Substitutions in a minibinder against the putative response regulator Rcp1

The target is the putative response regulator Rcp1 from unclassified Deltaproteobacteria.

Target sequence, possibly a single domain: MRFQNKRCVMPSTILMAEDDHDDRFLIRRAFDALEINAVLRFVGDGEELMNYLKGNSDGKDLEGFSSPPALLFLDLNMPKKDGREALLAIRSDPNLRDLPIVIWTTSNRAADKIFCKENGANTYVTKPNSFKKLVTEIRKILGEWLPQTN

Starting binder sequence: MTRDQRYESYARRVARYARRHPGRLTAEDLDEIFADDDEDFNEIVVEFLKLEDEIGGFNPADEDAIDEYRERLLARLRARA

Predicted complex (target, then binder):
């Protein structure tokens, strides 16, 4: 089948702005459980996030690879530059303003939800409190926002 | 309850569950063992999954294996301090 597959196409990159090591570990395990065909990358603070997105290291890894993320998970509570500031900066940048952004945070405060919605977040998710709910929520988000590759 | 007493309780609950439910124990089973308001739930899940990685799966064959898993899980929780 000569038309049938795109083995040379790089998988989508999902970027996660999250500094908590337990949360990073659990998210990786949820991705493994879902067998997600995507590259999961982490940044630990807002400065690192903006450097990645603006291309100062350009998300460039070994091999000269540079692939803008297809989806950002953004924690509001990050050191240095918090997630609210990052959301505003991303949406004000014409090169980034179409990036799908899922707020992924412990806050369940209405003020945070309103702020994020008014400033262009695509959805707001309060971090689940069980592994089963975590897997379910990740599946739902990726089905909604990740470009279809299966 | 102190943190250490909670960790002992958590490890005993996992072992009790394993005795009643023969076969492989997974992270999904922890949702049956623990309420979503348990203070240390994420820590328990993380350490359970790390232990699972070390041992290739939590599928105890007998009571001695269950007690070994209980002791190892408890040791991992204590080491987080």
């Amino acid at each position: 089948m000569r038309f049938q597959n795109k083995r040379c196409v790089m998988p989508s990159t999902i970027l996660m702005a999250e500094d908590d090591h337990d949360d990073r570990f659990l998210i990786r395990r949820a991705f493994d459980a879902l067998e997600i065909n995507a590259v999961l990358r982490f940044v630990g603070d807002g400065e690192e996030l903006m450097n990645y997105l603006k291309g100062n290291s350009d998300g460039k890894d070994l091999e000269g690879f540079s692939s803008p993320p297809a989806l950002l998970f953004l924690d509001l509570n990050m050191p240095k530059k918090d997630g609210r500031e990052a959301l505003l900066a991303i949406r004000s940048d014409p090169n980034l303003r179409d990036l799908p952004i899922v707020i992924w945070t412990t806050s369940n405060r209405a003020a945070d939800k309103i702020f994020c919605k008014e400033n262009g977040a695509n959805t707001y998710v309060t971090k689940p409190n069980s592994f089963k709910k975590l897997v379910t929520e990740i599946r739902k988000i990726l089905g909604e926002w990740l470009p279809q590759t299966n | 309850m102190t943190r250490d007493q909670r960790y002992e309780s958590y490890a005993r609950r996992v072992a009790r569950y394993a005795r009643r439910h023969p076969g492989r124990l997974t992270a999904e089973d922890l949702d049956e063992i623990f309420a979503d308001d348990d203070e240390d739930f994420n820590e328990i899940v993380v350490e359970f999954l790390k232990l699972e990685d070390e041992i290739g799966g939590f599928n105890p064959a007998d009571e001695d294996a269950i007690d070994e898993y209980r002791e190892r899980l408890l040791a991992r929780l204590r080491a987080r301090a």

Nothing is measured in the laboratory, so all structures and outcomes are computed predictions.

In step 1, grafting Asp31Asn+Val45Tyr+Asp53Glu onto the starting binder greatly loosens its predicted grip. Originally, binder Asp31 hydrogen-bonds to the backbone of target Lys132, while in the binder's helix 3, Val45 rests against target Leu26 and Phe131, and Asp53 forms a salt bridge with target Arg29. Tyrosine may be too bulky here, but the variant has no reliable pose. The parent sequence, meaning the best design so far, changes only when a step improves on it.

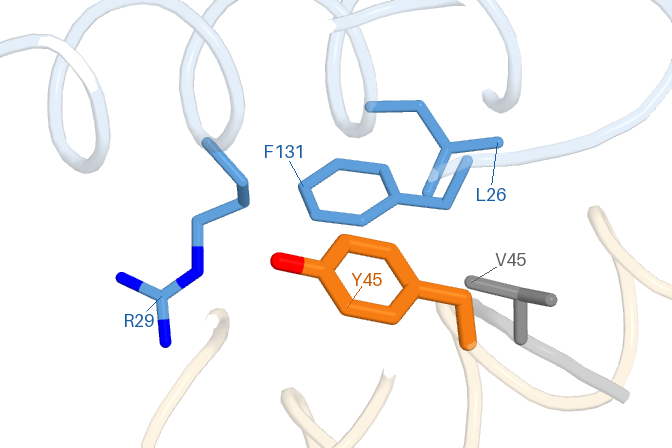
Val45Tyr with target Leu26, Arg29 and Phe131, showing the old side chain in gray, the new one in orange and target residues in blue. These views use one predicted model apiece and draw its polar contacts as dashes; the text goes by what most predictions agree on, which may be fewer bonds.

In step 2, Asp36Lys+Val46Pro+Arg80Trp sharply weakens predicted affinity. Binder loop residues Asp36 and Arg80 originally pair with target Lys133 and Asp22, respectively, and Val46 in helix 3 sits against target Asp22, Phe25 and Leu26. The new placement is uncertain. Charge reversal, a lost salt bridge and a helix distorted by proline could each contribute.

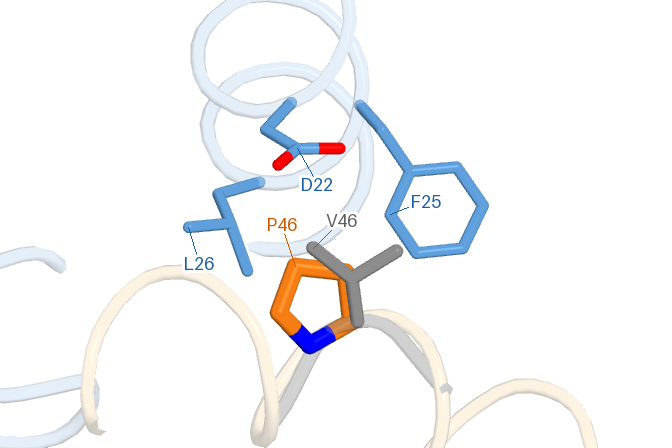
Val46Pro, overlaid on the parent pose, with target Asp22, Phe25 and Leu26.

In step 3, predicted binding after Asn42Ser+Glu43Phe remains comparable, and neither substitution is kept. In helix 3, binder position 42 trades packing against target Leu26 for a hydrogen bond to target Asp23, perhaps an even exchange. Position 43 only grazes target Asp22 with either side chain.

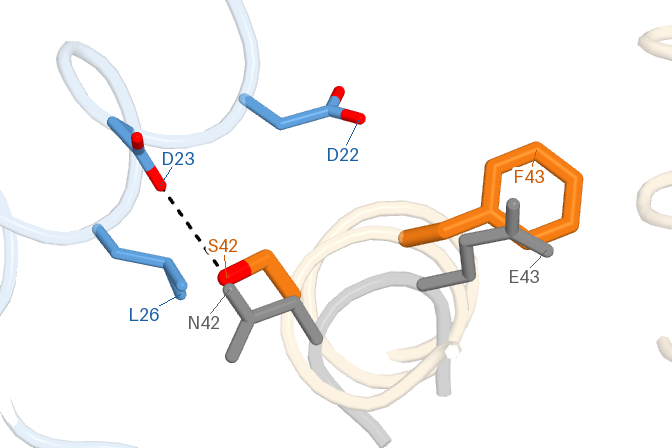
Asn42Ser+Glu43Phe with target Asp22, Asp23 and Leu26.

In step 4, the Asp31Tyr+Val46Asn variant is predicted to associate far less readily than the parent sequence. No dependable pose emerges. Tyrosine may forfeit the hydrogen bond to target Lys132, and polar asparagine probably suits target Phe25 and Leu26 less well than valine does.

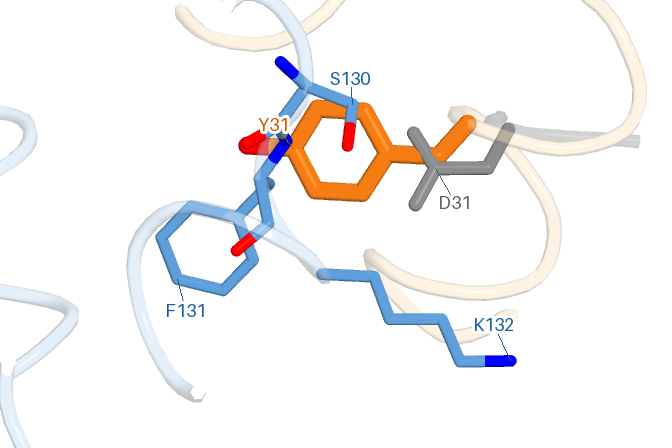
Asp31Tyr, overlaid on the parent pose, with target Ser130, Phe131 and Lys132.

In step 5, introducing Asn42Glu+Val46Asn+Leu49Phe greatly loosens the modelled grip. Binder Leu49, in helix 3, originally lies against target Phe25 and Arg29, so all three substitutions alter one helical face. The new contacts are unresolved, although the recurrence of Val46Asn makes it a suspect.

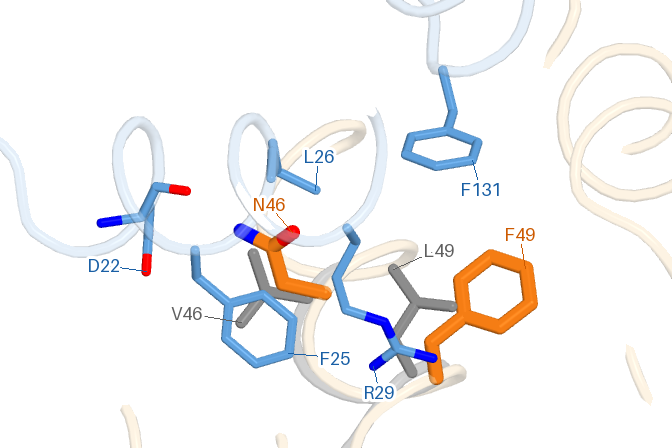
Val46Asn+Leu49Phe, overlaid on the parent pose, with target Asp22, Phe25, Leu26, Arg29 and Phe131.

In step 6, Asp36Pro+Asn42Asp+Val46Ala strongly reduces predicted affinity. The variant cannot be placed with confidence. Proline cannot keep the salt bridge to target Lys133, aspartate may be repelled by target Asp23, and alanine offers less surface to target Phe25 and Leu26.

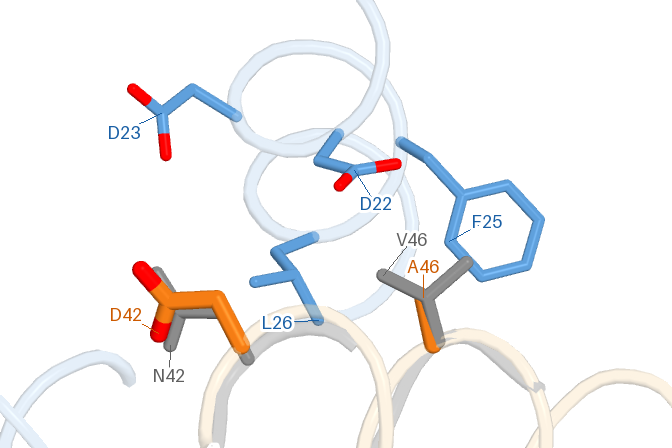
Asn42Asp+Val46Ala, overlaid on the parent pose, with target Asp22, Asp23, Phe25 and Leu26.

In step 7, computed binding after Asp31Tyr+Asp53Asn+Arg80Met deteriorates. The pose is uncertain, but neutral side chains cannot form the parent's salt bridges to target Arg29 and Asp22. The decline is smaller than in step 4, which shares Asp31Tyr, hinting that Val46Asn is costly there.

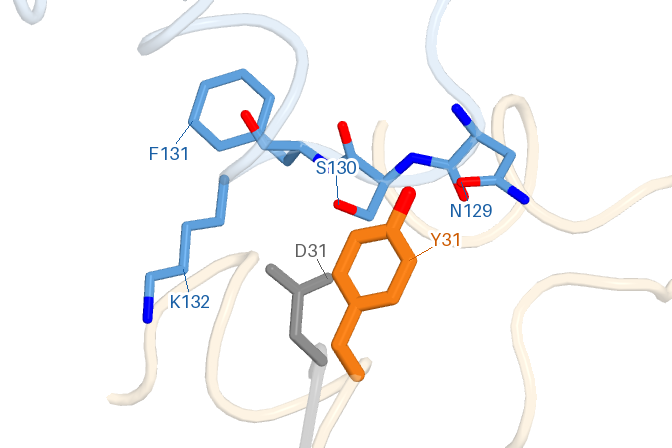
Asp31Tyr, overlaid on the parent pose, with target Asn129, Ser130, Phe131 and Lys132.

In step 8, the Phe41Leu+Leu49Gly+Asp53Val variant is expected to associate far less readily. In the parent, binder loop residue Phe41 leans on target Asn129 and Ser130. With no trustworthy new pose, one plausible cause is the joint removal of the Leu49 and Asp53 side chains, which both engage target Arg29. Glycine may also destabilize the helix.

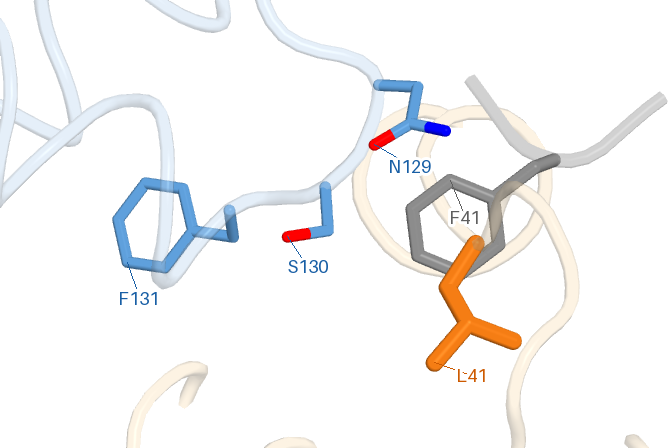
Phe41Leu with target Asn129, Ser130 and Phe131.

In step 9, grafting Phe41Ile+Leu49Arg onto the parent sequence greatly loosens its predicted grip. Arginine would bring a positive charge beside target Arg29 and replace leucine's nonpolar contact with target Phe25. Repulsion is plausible, though the variant's geometry is unsettled.

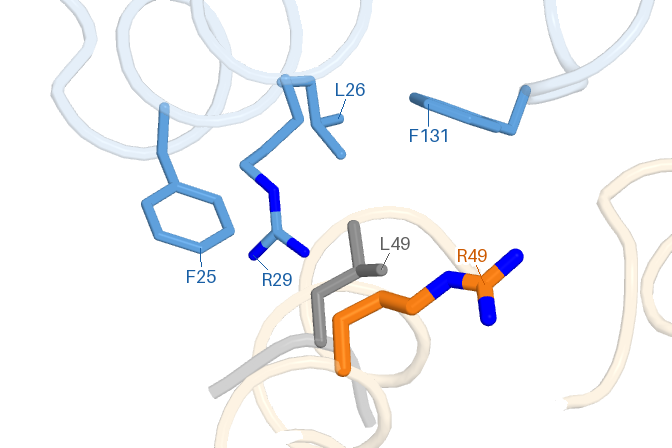
Leu49Arg, overlaid on the parent pose, with target Phe25, Leu26, Arg29 and Phe131.

In step 10, Asp53Glu+Glu54Asn weakens predicted affinity. Binder Glu54 has no persistent target contact in the parent, and the variant lacks a dependable pose. Glutamate at position 53 keeps the charge but is longer, so the salt bridge to target Arg29 may depend on reach. An indirect effect of Glu54Asn is also possible.

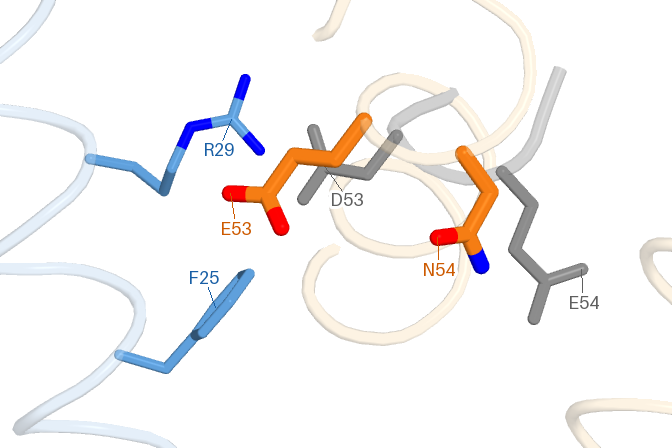
Asp53Glu+Glu54Asn with target Phe25 and Arg29.

In step 11, modelled binding after Phe41Ala+Val46Ile declines. Alanine removes the ring beside target Asn129 and Ser130, while isoleucine adds bulk facing target Phe25 and Leu26. Even this modest enlargement may fit poorly, but the pose is uncertain and the two effects cannot be separated.

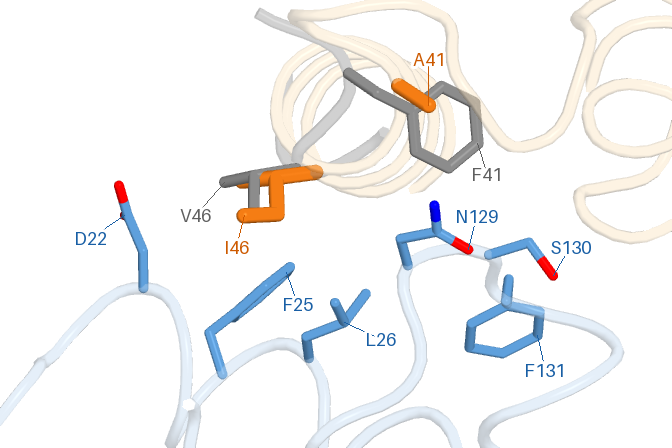
Phe41Ala+Val46Ile with target Asp22, Phe25, Leu26, Asn129, Ser130 and Phe131.

In step 12, the Asp36Pro+Val46Ala variant is predicted to associate much less readily. It repeats step 6 without Asn42Asp, so a large loss does not require that substitution. Placement is again unreliable, leaving both the lost pairing with target Lys133 and thinner packing at binder position 46 as candidate causes.

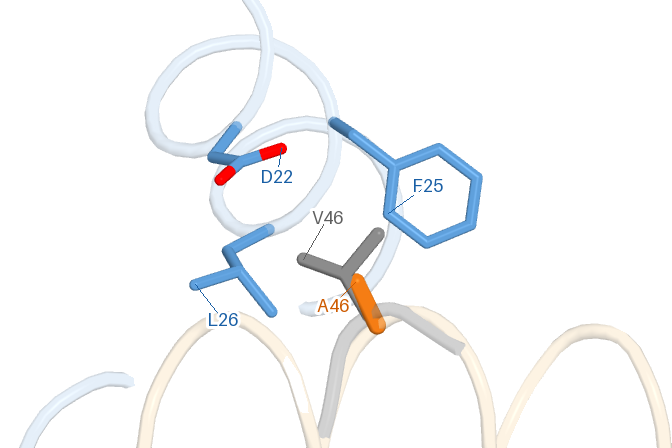
Val46Ala, overlaid on the parent pose, with target Asp22, Phe25 and Leu26.

In step 13, introducing Phe41Asn+Tyr69Phe+Ala81Arg improves the predicted grip, and the variant becomes the parent sequence. Binder position 41 gives up its contacts with target Asn129 and Ser130. Position 69 in helix 4 and position 81 at the binder's end make no lasting target contact before or after. In helix 2, however, binder Leu30 now packs against target Phe131, and binder Asp31 against target Lys132. The gain may reflect a reseating of this helix, with no single substitution identifiable as the cause.

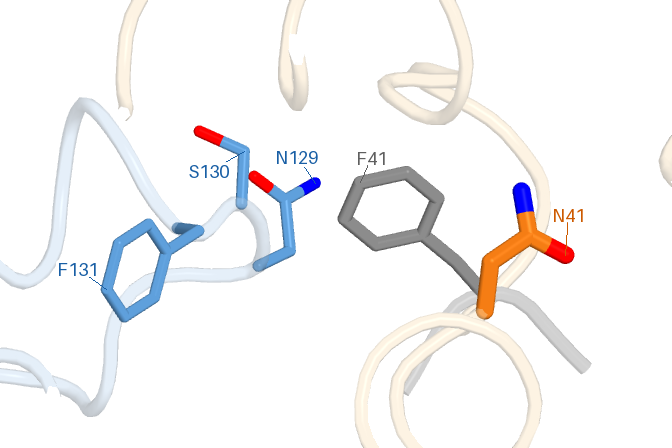
Phe41Asn with target Asn129, Ser130 and Phe131.

In step 14, Ala27Leu+Ala35Phe improves predicted affinity, and both substitutions join the parent sequence. In helix 2, binder Leu27 keeps alanine's contact with target Phe131 and also reaches target Val135. Binder loop residue Phe35 rests on target Ser130, which alanine only brushes. The added nonpolar surface appears to outweigh the loss of Asp31's hydrogen bond to the target Lys132 backbone and of Val45's packing against target Leu26.

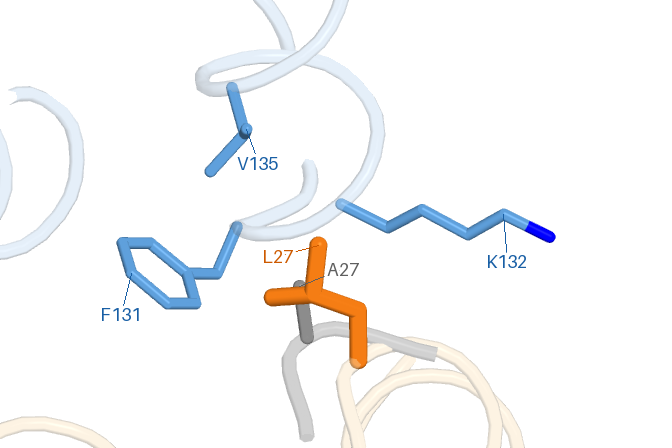
Ala27Leu with target Phe131, Lys132 and Val135.

In step 15, predicted binding after Glu28Asp+Leu30Glu+Val46Trp deteriorates sharply. In the parent, binder Glu28 in helix 2 lies along target Lys132 and forms a salt bridge with it. The new contacts are unresolved, but aspartate may fall short, Glu30 would put a charge against target Phe131, and tryptophan may overfill valine's site.

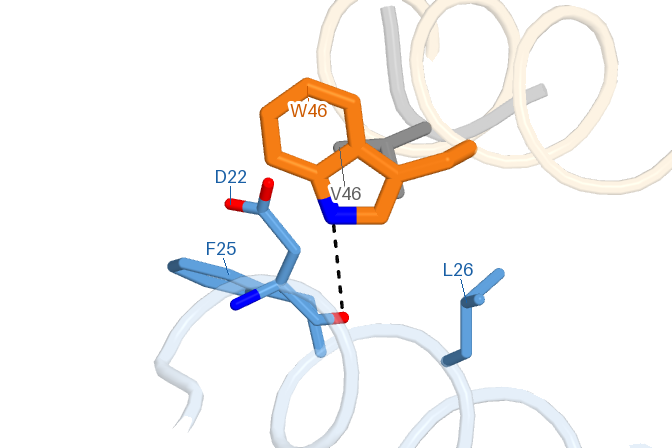
Val46Trp with target Asp22, Phe25 and Leu26.

In step 16, the Val46Ala+Leu49Glu variant is expected to associate far less readily. Both substitutions reduce the nonpolar surface facing target Phe25, and no reliable pose results. Any attraction between the glutamate and target Arg29 apparently fails to compensate.

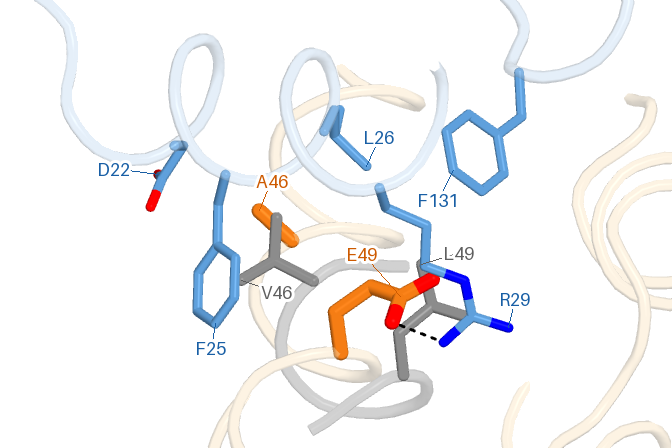
Val46Ala+Leu49Glu with target Asp22, Phe25, Leu26, Arg29 and Phe131.

In step 17, grafting Leu30Phe+Glu43Gly onto the parent sequence greatly loosens its modelled grip. Binder position 30 still meets target Phe131, now joined by binder Val45, but Phe35 loses its packing against target Ser130 and position 43 no longer grazes target Asp22. These changes do not readily explain so large a loss. The ring may shift the fit, or glycine may weaken helix 3.

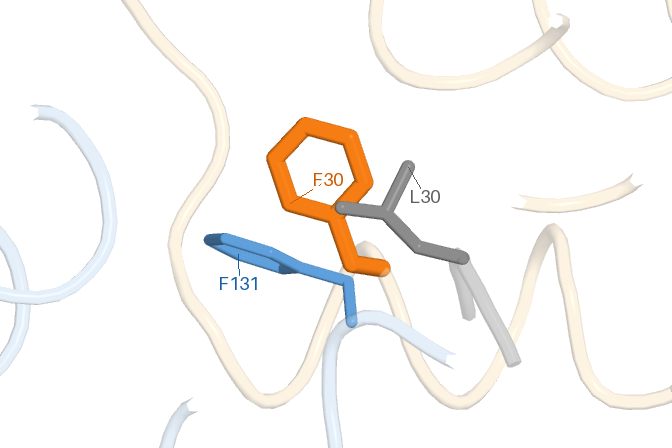
Leu30Phe with target Phe131.

In step 18, Val45Ile+Leu49Val strongly weakens predicted affinity. Binder Ile45 packs against target Leu26 and Phe131, which the parent's valine only skims, while the shorter Val49 retains target Phe25 but loses target Arg29. Leucine's reach may matter more than extra packing at position 45, although crowding by isoleucine cannot be excluded.

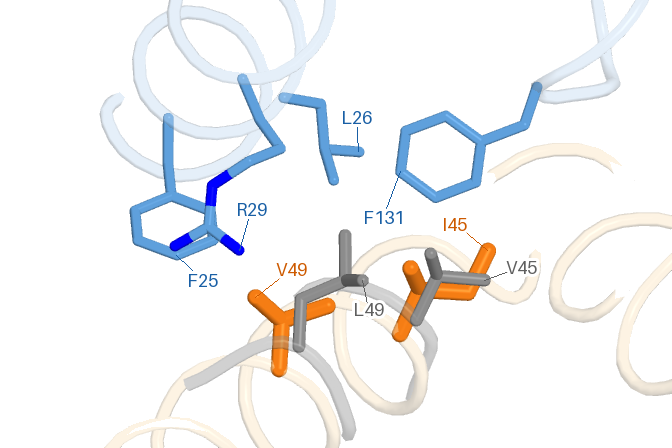
Val45Ile+Leu49Val with target Phe25, Leu26, Arg29 and Phe131.

In step 19, computed binding after Leu25Met+Leu27Glu+Glu28Ala falls steeply. Binder loop position 25 has no consistent target contact in either form. Binder Glu27 touches target Ala33 and Val135 and pairs with target Arg139, but leaves target Phe131, while Ala28 loses the hold on target Lys132. The new salt bridge seems a poor substitute for those interactions.

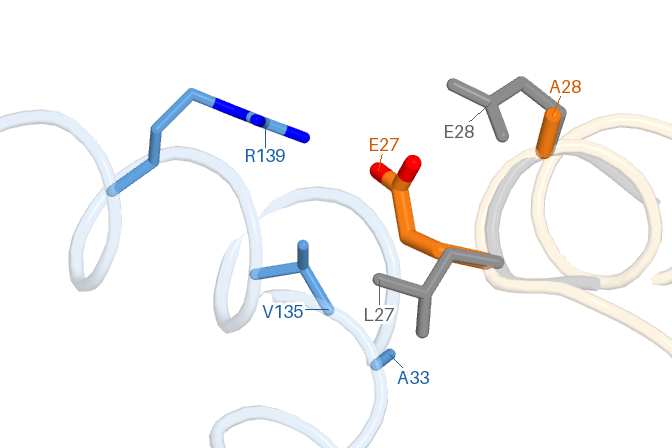
Leu27Glu+Glu28Ala, with the parent binder overlaid on the variant's pose, beside target Ala33, Val135 and Arg139.

The best design is that of step 14, carrying Ala27Leu+Ala35Phe+Phe41Asn+Tyr69Phe+Ala81Arg. It is predicted to bind far better than the starting binder, with moderate confidence in its modelled interface.

Final binder sequence: MTRDQRYESYARRVARYARRHPGRLTLEDLDEIFFDDDEDNNEIVVEFLKLEDEIGGFNPADEDAIDEFRERLLARLRARR

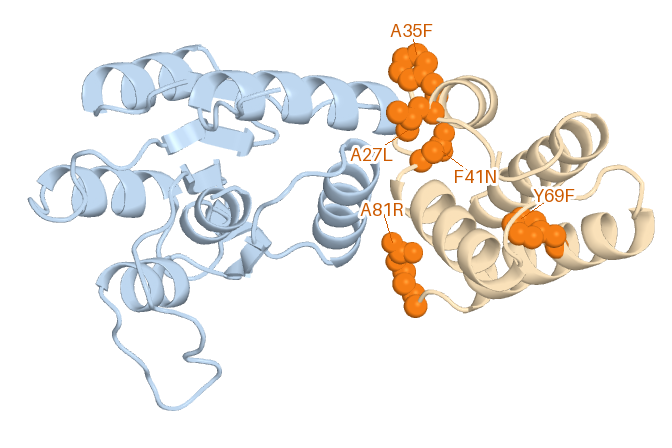
The final complex, with the target in pale blue, the binder in pale orange and side chains that differ from the start as orange spheres.

The predictions favor a binder that covers two nonpolar target patches with medium-sized aliphatic side chains. Binder Val46 and Leu49 cover the patch around target Phe25 and Leu26, while binder Leu27 and Leu30 cover the one around target Phe131 and Val135. Binder Lys50 adds packing against target Phe25, as does binder Phe35 against target Ser130, whereas position 41 needs no aromatic ring. Around these patches, the favored design pairs binder Glu28, Asp53 and Arg80 with target Lys132, Arg29 and Asp22, respectively. Short polar side chains, binder Asp31 and Asn42, supply hydrogen bonds to target Ser130 and Asp23.

The predictions disfavor charges at binder positions 27, 30 and 49, proline or glycine in helix 3, and disturbed salt bridges. Every variant that replaces binder Val46 or Leu49 fares worse, even when the change is conservative. Because the substitutions all come in combinations, these preferences for individual positions remain inferences.